# Fitting a minibinder to salicylate hydroxylase

This site on salicylate hydroxylase poses a problem of mixed chemistry. Its helices put greasy leucines beside positively charged lysines, while the neighboring strands and loops mingle hydrophobic side chains with polar ones. A binder has to cover the nonpolar surface without stranding polar groups, which give up their water when buried.

The target sequence: MKKMKIAVIGAGIGGLTTAGLLYQTGHDVKVYEKRNNLDQVGSGLGIGSNVLKALKPYKMAYAIEQEGQPLRKMELRSNLNEFLNTLKMDQNDEENITIHRNVLHEILKTHVPYERIHLDHKLKETKQNADSVRLYFENGVEEQFDLVIAADGLNSTLRKQIYPKSTPKYAGYTCFRGVVKESLPIDKHTALEYWGHKGRFGIVPLKDDEIYWFCTMTAKENDLQYKSFEKPHLQAYFNQFPEEVRKILDAQEETGILHHDIYDINPLKSFVSGRVVLLGDAAHATTPNMGQGAGQAIEDAVTLTNLMNEKPIDAALNRYDKLRVKHTKKVILKSRKIGKSGQVSSTLKIKLRNKALKTKSSKSLSKKVKFLQKAKLK

The starting binder: MDWDELFQDPNVRRAIRQMIPVAQEALREAKRKYRRYRRKGDRRKARYYRSLVNEFEEAIKFLRYLLE

The two are predicted to dock like this:
């Protein structure tokens, strides 16, 4: 393995994981973050057992497992509390977990020496030579590297330079989220989602009686109505949802409520251009409908590091590209399907979707479609 | 963690596949009634059935998308 000088652009989950792994394996790593701090906003993440297993050889899984809440079931209901479907998560003695974003980020940060993290370094542009990349920061700093990892998120400067036409695509819905720090009578091992015609509401248990919640509402991009939404507006909007939703919103402090429109990107054909490698949301930003964003970024980081340990850099990057482009395209497209299915507002579409989701046997088919025969065709 | 299995469930997929022909039959009937009332000059009923045609067309597109 040849020691390389490596820049990681972005100090999010993907960036810190990548930097920690590459530093541990002997590379000269620097992390560049555009913000003047590393503060994380309150949200929850799901981490799959496969991701934890992939981190074990690097001794990065234990703290994550200890600070995580086991997730054994995901349950889908209508906004009237009617059961629709369920997914069991604890098959084959493997546990998935949920974890607060801040906690995961702090754990990952411990694997990167503090002096290797450079704040206030917003990337302006790059120029590549045959075997190197020169970075130009808006603060005037210039530095050359053997390899550059773009972990700079949805609005990646490096993706835009490589793919000028790849811009964030509005998904058709907006999102509010928060974390409630008080104990509520919510099953600690089940994530819940409620789907209604006005929106969706999700409830994700975290460790120590914290609950991550989110909601999504079909909306036009940059809708000023939702930019002005505060706690009372959310309470009114979801007042017909089950009692647990109202209790969570009642417990949430106004300052902890986050709002943002939801974007993804169209699948890219490649994550590699010379010595620039796209990773995480920079490469394959997805709608949050599957909770896969952090896990996919960690999988990218482990895949890249494993390949660089086993292969010369050109072969490693080529194999990384083949593996991750194919897989993450599936993640993007599947997440879009979940989002579109959950964000329908047509009464007919909602009825058809819900009846299909509740199907348990062939007997139920004729009953589930009987309302089509009762439609006002007569 | 992974809702992507929601529409891969064989029971869910079978239900969607069986709904499509029934929705298509309802669409054909709505089209026949639209044409009938259009020819009769009944503007109110023609508009009603035209709206129903559009609704079933969109529902069928949605069901097919879920199976993709």

The binder has 68 residues, arranged as an N-terminal loop, two helices and a short tail. Each variant is built on the best design so far, the baseline, and compared with it. All structures and binding effects here are model predictions, and experiments could show something different.

## 1. M1I + F7V + Q18D

In the prediction, M1I + F7V + Q18D seems to hurt binding badly. The variant has no reliable docked position, so only the old contacts can guide us. Binder M1 lies against target L71 and M89, F7 covers target I338, S341 and L357, and Q18 in the first helix meets target L365. Valine has much less reach than phenylalanine and could leave a gap, but any of these substitutions may be responsible. The starting design remains the baseline.

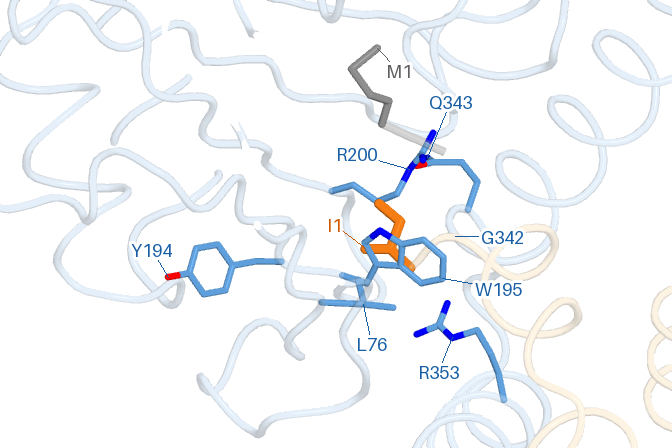
M1I overlaid on the earlier pose near target L76, Y194 and W195, with the old side chain gray, the new one orange and target residues blue. Here and below, any dashes link polar atoms that lie close in one sampled model; the text goes by what most predictions agree on, which may be fewer bonds.

## 2. R14E + A26V + E68N

The short version for R14E + A26V + E68N: much weaker predicted binding. Again the placement is uncertain. In the baseline, binder R14 only grazes target S362, A26 has no lasting partner, and E68 hydrogen-bonds to target K337 through its backbone, which asparagine could also do. These contacts do not explain so large a loss. The variant is dropped.

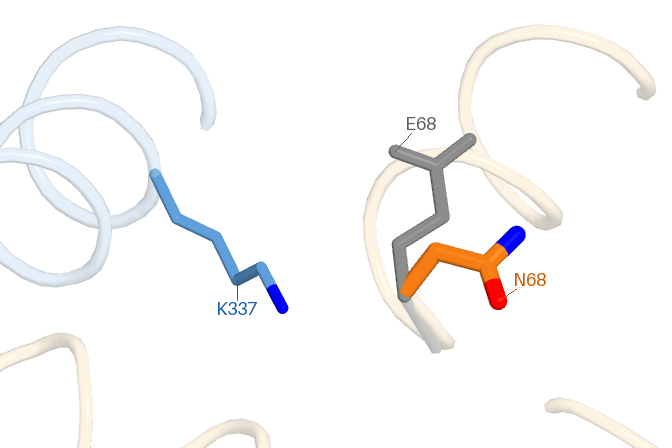
E68N overlaid on the earlier pose, beside target K337.

## 3. V12Y + Q18Y + E58A

The binder takes V12Y + Q18Y + E58A, and the predicted outcome is a steep decline. No dependable complex emerges. Binder V12 normally sits against target A356 and L357, where a tyrosine may be too large. Q18Y adds another ring near target L365, and E58A removes a negative charge near target K349. Their effects cannot be separated, and none is kept.

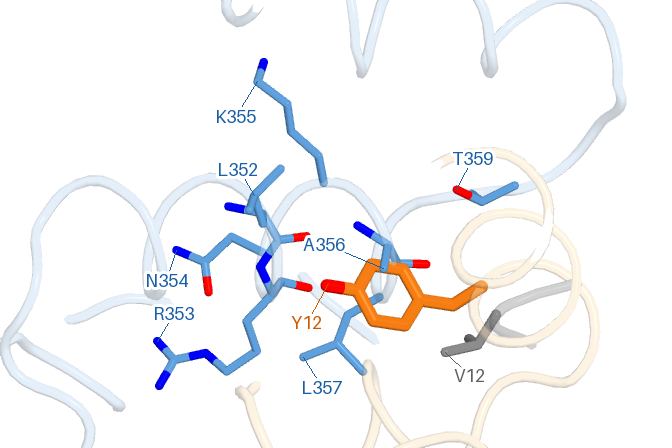
V12Y overlaid on the earlier pose, near target A356 and L357.

## 4. F7H + A30L + A59V

F7H + A30L + A59V likely makes a far poorer binder than the baseline, with no trustworthy pose to inspect. Histidine puts a smaller, more polar ring where binder F7 meets target I338 and L357. Valine adds bulk where binder A59, in the second helix, faces target L348. Either could disturb the fit, while binder A30 has no regular target contact to lose. The baseline stands.

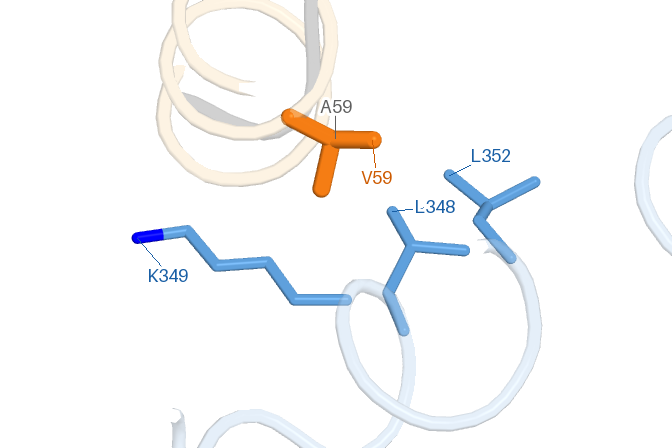
A59V overlaid on the earlier pose, near target L348, K349 and L352.

## 5. F7V + N11Y + E68Q

F7V + N11Y + E68Q is expected to weaken binding sharply. The model cannot settle on a placement. Binder N11 only brushes target T359 and K360 in the baseline, and E68 holds target K337 by a backbone bond. Losing the ring over target I338 and L357 is a plausible cause, since F7V also appears in variant 1, though it is never tested alone. Nothing carries forward.

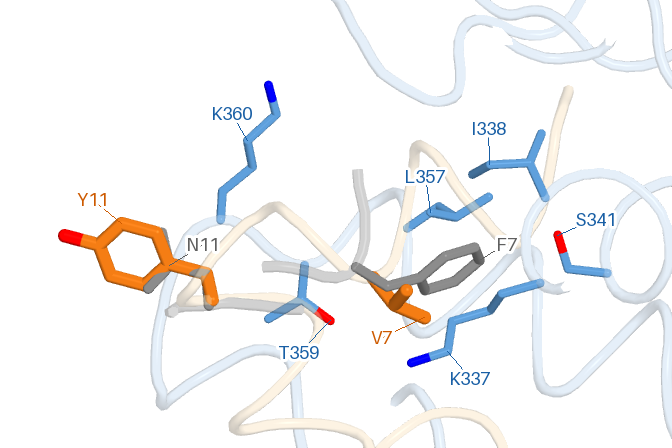
F7V and N11Y overlaid on the earlier pose, near target I338, S341, L357, T359 and K360.

## 6. D4S + F7Y + F56Y

With D4S + F7Y + F56Y in place, the target is predicted to be engaged far better than by the baseline. Binder Y7 keeps the old ring's contacts with target I338, S341 and L357, reaches K337, and adds a hydrogen bond to S341. Tyrosine suits such a mixed patch, offering a ring for the hydrophobic residues and a hydroxyl for the serine.

Binder S4 stays against target K334, and Y56 keeps target L348 but lets go of L372. Elsewhere, binder M1 gains a contact while W3, Q18 and L52 each give up some ground. The new hydrogen bond is an attractive explanation, but the credit belongs to the whole set, which becomes the baseline.

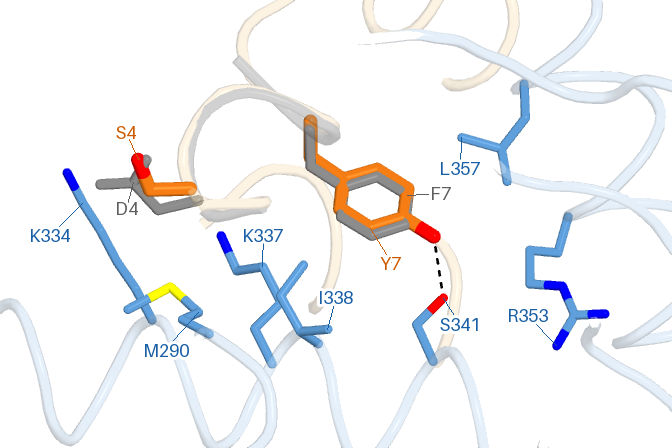
F7Y and D4S with target K334, K337, I338, S341 and L357.

## 7. V22L

V22L seems not to matter for predicted binding. In the current baseline, this position in the binder's first helix has no persistent contact with the target, and the longer leucine finds none either. Extra hydrophobic surface presumably earns little without a partner. V22 stays.

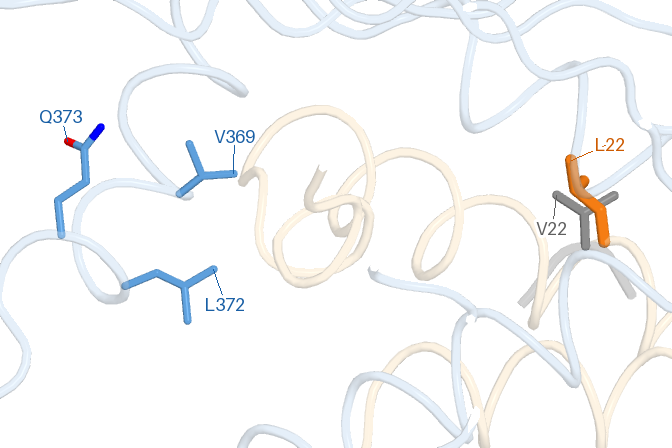
V22L near target V369, L372 and Q373.

## 8. D2S

The short version for D2S: likely better binding, according to the model. Binder D2 only skims target M74, L87, M290 and Q292, whereas serine settles against M290. A small, uncharged side chain may be easier to accommodate among these largely nonpolar neighbors than a carboxylate, which is costly to strip of water. D2S joins the baseline.

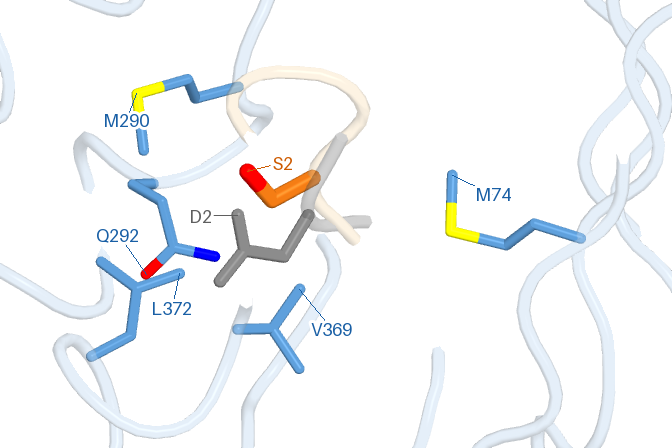
D2S with target M74, M290 and Q292 among the surrounding residues.

## 9. M19L

M19L goes into the binder's first helix, and the computed outcome is an improvement. Leucine touches the same target residues as methionine, L352, K355 and A356, while binder V12 loses its contact with A356. The contacts alone therefore do not explain the gain. Leucine favors helices and has fewer rotatable bonds, so it may fill the same space with less loss of freedom. The substitution is kept.

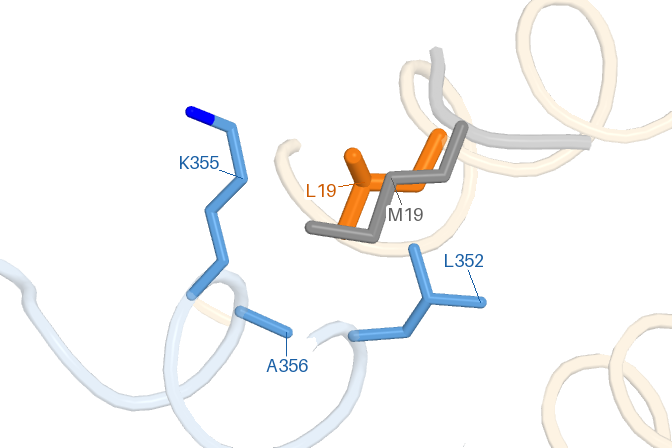
M19L against target L352, K355 and A356.

## 10. S2L + D9R + E55A

S2L + D9R + E55A is predicted to give a poorer binder than the baseline. Binder S2, only loosely in contact in this baseline, becomes a leucine resting on target M74 and M89. Binder position 9 trades a faint touch on target L365 for hydrogen bonds to N85 and the backbone of T86. Binder A55 remains peripheral, close to target L348 and now L377.

The added contacts do not account for the decline. One possibility is charge: the set removes acids and adds an arginine opposite a lysine-rich site. It is discarded.

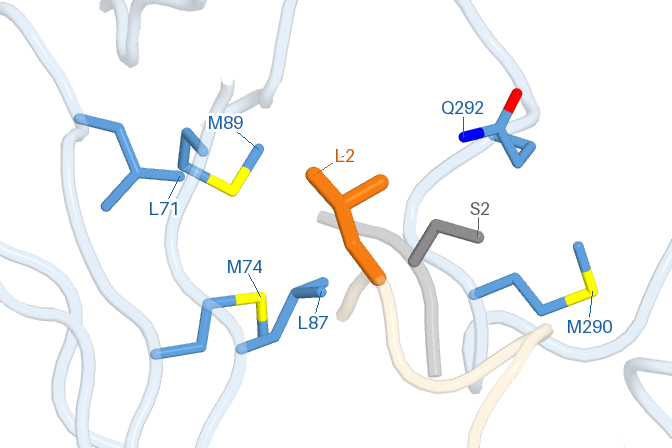
S2L with target M74, M89, M290 and Q292.

## 11. S2D + P10L + E68Q

S2D + P10L + E68Q is expected to leave binding about as it is. The restored binder D2 makes a backbone-to-backbone hydrogen bond with target M290 and also bonds to Q292, while binder M1 gains contacts with target A191, L192 and E193. Binder position 10 stays clear of the target, and Q68 preserves the backbone bond to target K337.

Aspartate can evidently be accommodated at position 2, so the advantage of serine in variant 8 may depend on context or be offset here by the other substitutions. The baseline is unchanged.

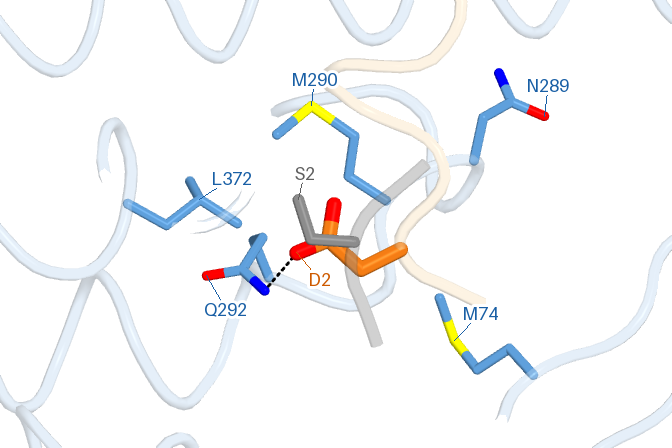
S2D with target M74, N289, M290 and Q292.

## 12. E5D + D9M + E58D

With E5D + D9M + E58D in place, the modelled binder engages the target better than the baseline does. Binder E5 has only glancing contact with target L365 and V369, but D5 forms a salt bridge with K334. Similarly, binder E58 hardly reaches target K349, while D58 lies against it and forms a salt bridge. Aspartate carries the same charge as glutamate on a shorter arm, which may position it better for these lysines.

Binder M9 shifts from the edge of target L365 to a light touch on N85, T86 and L87. Binder S2 gains hydrogen bonds to target N289 and Q292, although S4 loses contact with M290. No substitution is isolated, and all three enter the baseline.

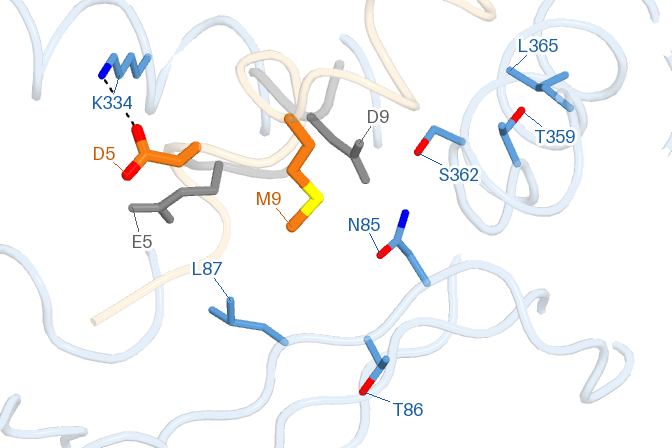
D9M and E5D with target N85, T86, L87, K334 and L365.

## 13. A59L

A59L seems to hurt binding severely in the prediction. Binder A59 touches target L348, and leucine extends that contact to K349 and L352. The binder's first helix picks up contacts too, but its N-terminal loop loses the hydrogen bonds from S2 to target N289 and Q292 and from the W3 backbone to N289.

The larger side chain may act as a wedge, changing how the binder sits and loosening a distant anchor. The result with valine in variant 4 is consistent with limited room here. Alanine is retained.

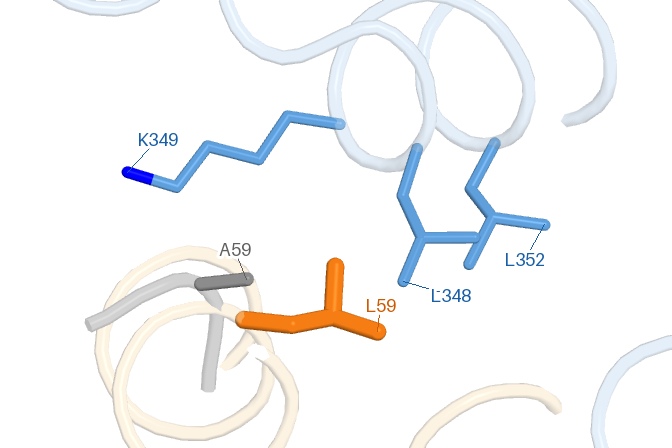
A59L against target L348, K349 and L352.

## 14. L63F

The short version for L63F: weaker binding is expected. In the binder's second helix, phenylalanine keeps leucine's contact with target L352 and adds R353. In the first helix, however, binder I16 loses target A356, and L19 loses both K355 and A356. Both helices grip the same stretch of target, so a bulky ring on one may push the other away. L63 stays.

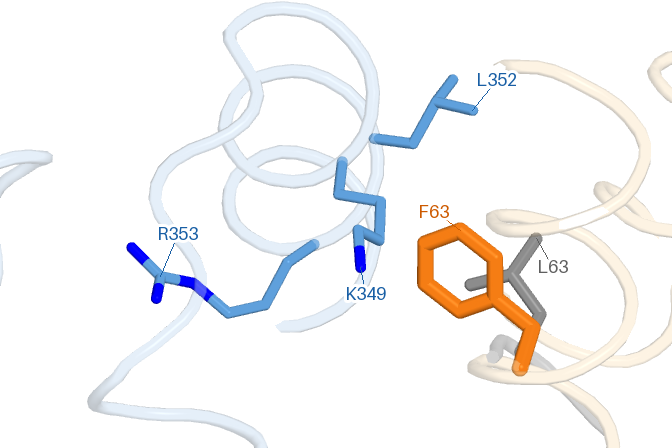
L63F beside target K349, L352 and R353.

## 15. D5Y + L6S + Y65I

The binder takes D5Y + L6S + Y65I, and predicted binding declines steeply. Binder position 5 exchanges its salt bridge with target K334 for contact with L87. Binder L6 fits against target N85, I338 and L357, but serine only brushes N85 and L357. Binder Y65 lies along target K337 and K340, whose long carbon chains suit a flat ring, while isoleucine scarcely reaches K337.

The pose moves, and although binder V12 regains target A356, M1 loses target N96 and S2 loses its hydrogen bonds to N289 and Q292. Each substitution removes a plausible support, so the blame cannot be apportioned. None is kept.

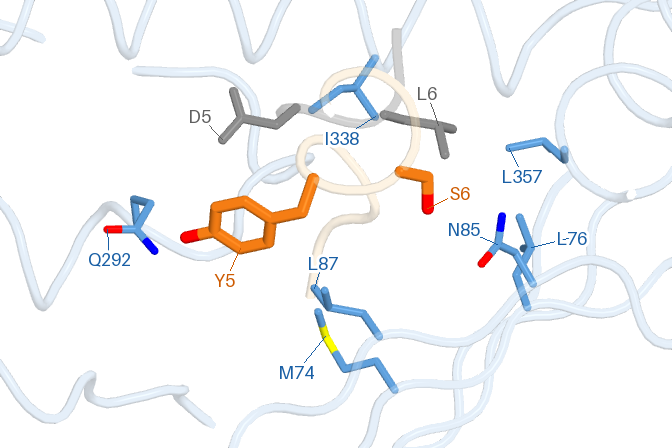
D5Y and L6S with target N85, L87, I338 and L357.

## What this target wants from a binder

The best design is variant 12, carrying D2S + D4S + E5D + F7Y + D9M + M19L + F56Y + E58D. It has a confidently modelled interface and is predicted to bind far better than the starting design.

Its sequence: MSWSDLYQMPNVRRAIRQLIPVAQEALREAKRKYRRYRRKGDRRKARYYRSLVNEYEDAIKFLRYLLE

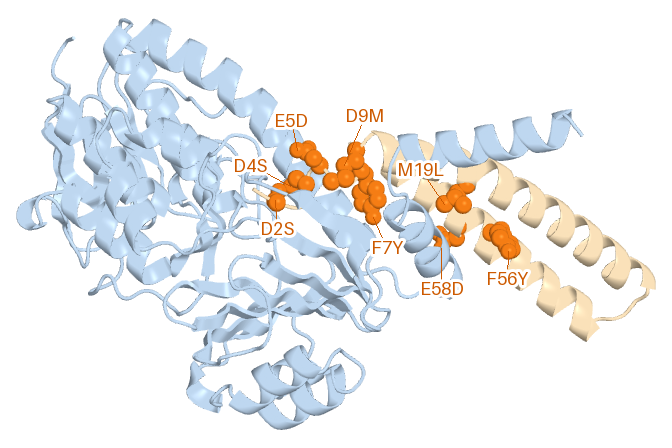
The whole final complex, with the target pale blue, the binder pale orange and the side chains that differ from the start as orange spheres.

The predictions favor an N-terminal loop that matches the site's mixed chemistry. Binder M1, W3 and L6 supply hydrophobic bulk against target residues including L71, M74, L87 and I338. Small polar side chains at binder positions 2 and 4 hydrogen-bond to target N289 and Q292. At position 7 the favored residue is tyrosine, covering target I338 and L357 while bonding to S341. Short acids at binder positions 5 and 58 pair with target K334 and K349.

Along the helices, the predictions favor compact nonpolar side chains at binder V12, A15, I16, L19, A59 and L63, facing target L348, L352, A356 and L357. The best design also retains rings at binder Y56, F62 and Y65, against target L348, V344 and the K337 and K340 pair respectively.

They argue against extra bulk at binder positions 59 and 63 and, less directly, against shrinking the side chains at 6, 7 and 65. On this target, a new contact is predicted to be a poor bargain when it loosens the binder's hold elsewhere.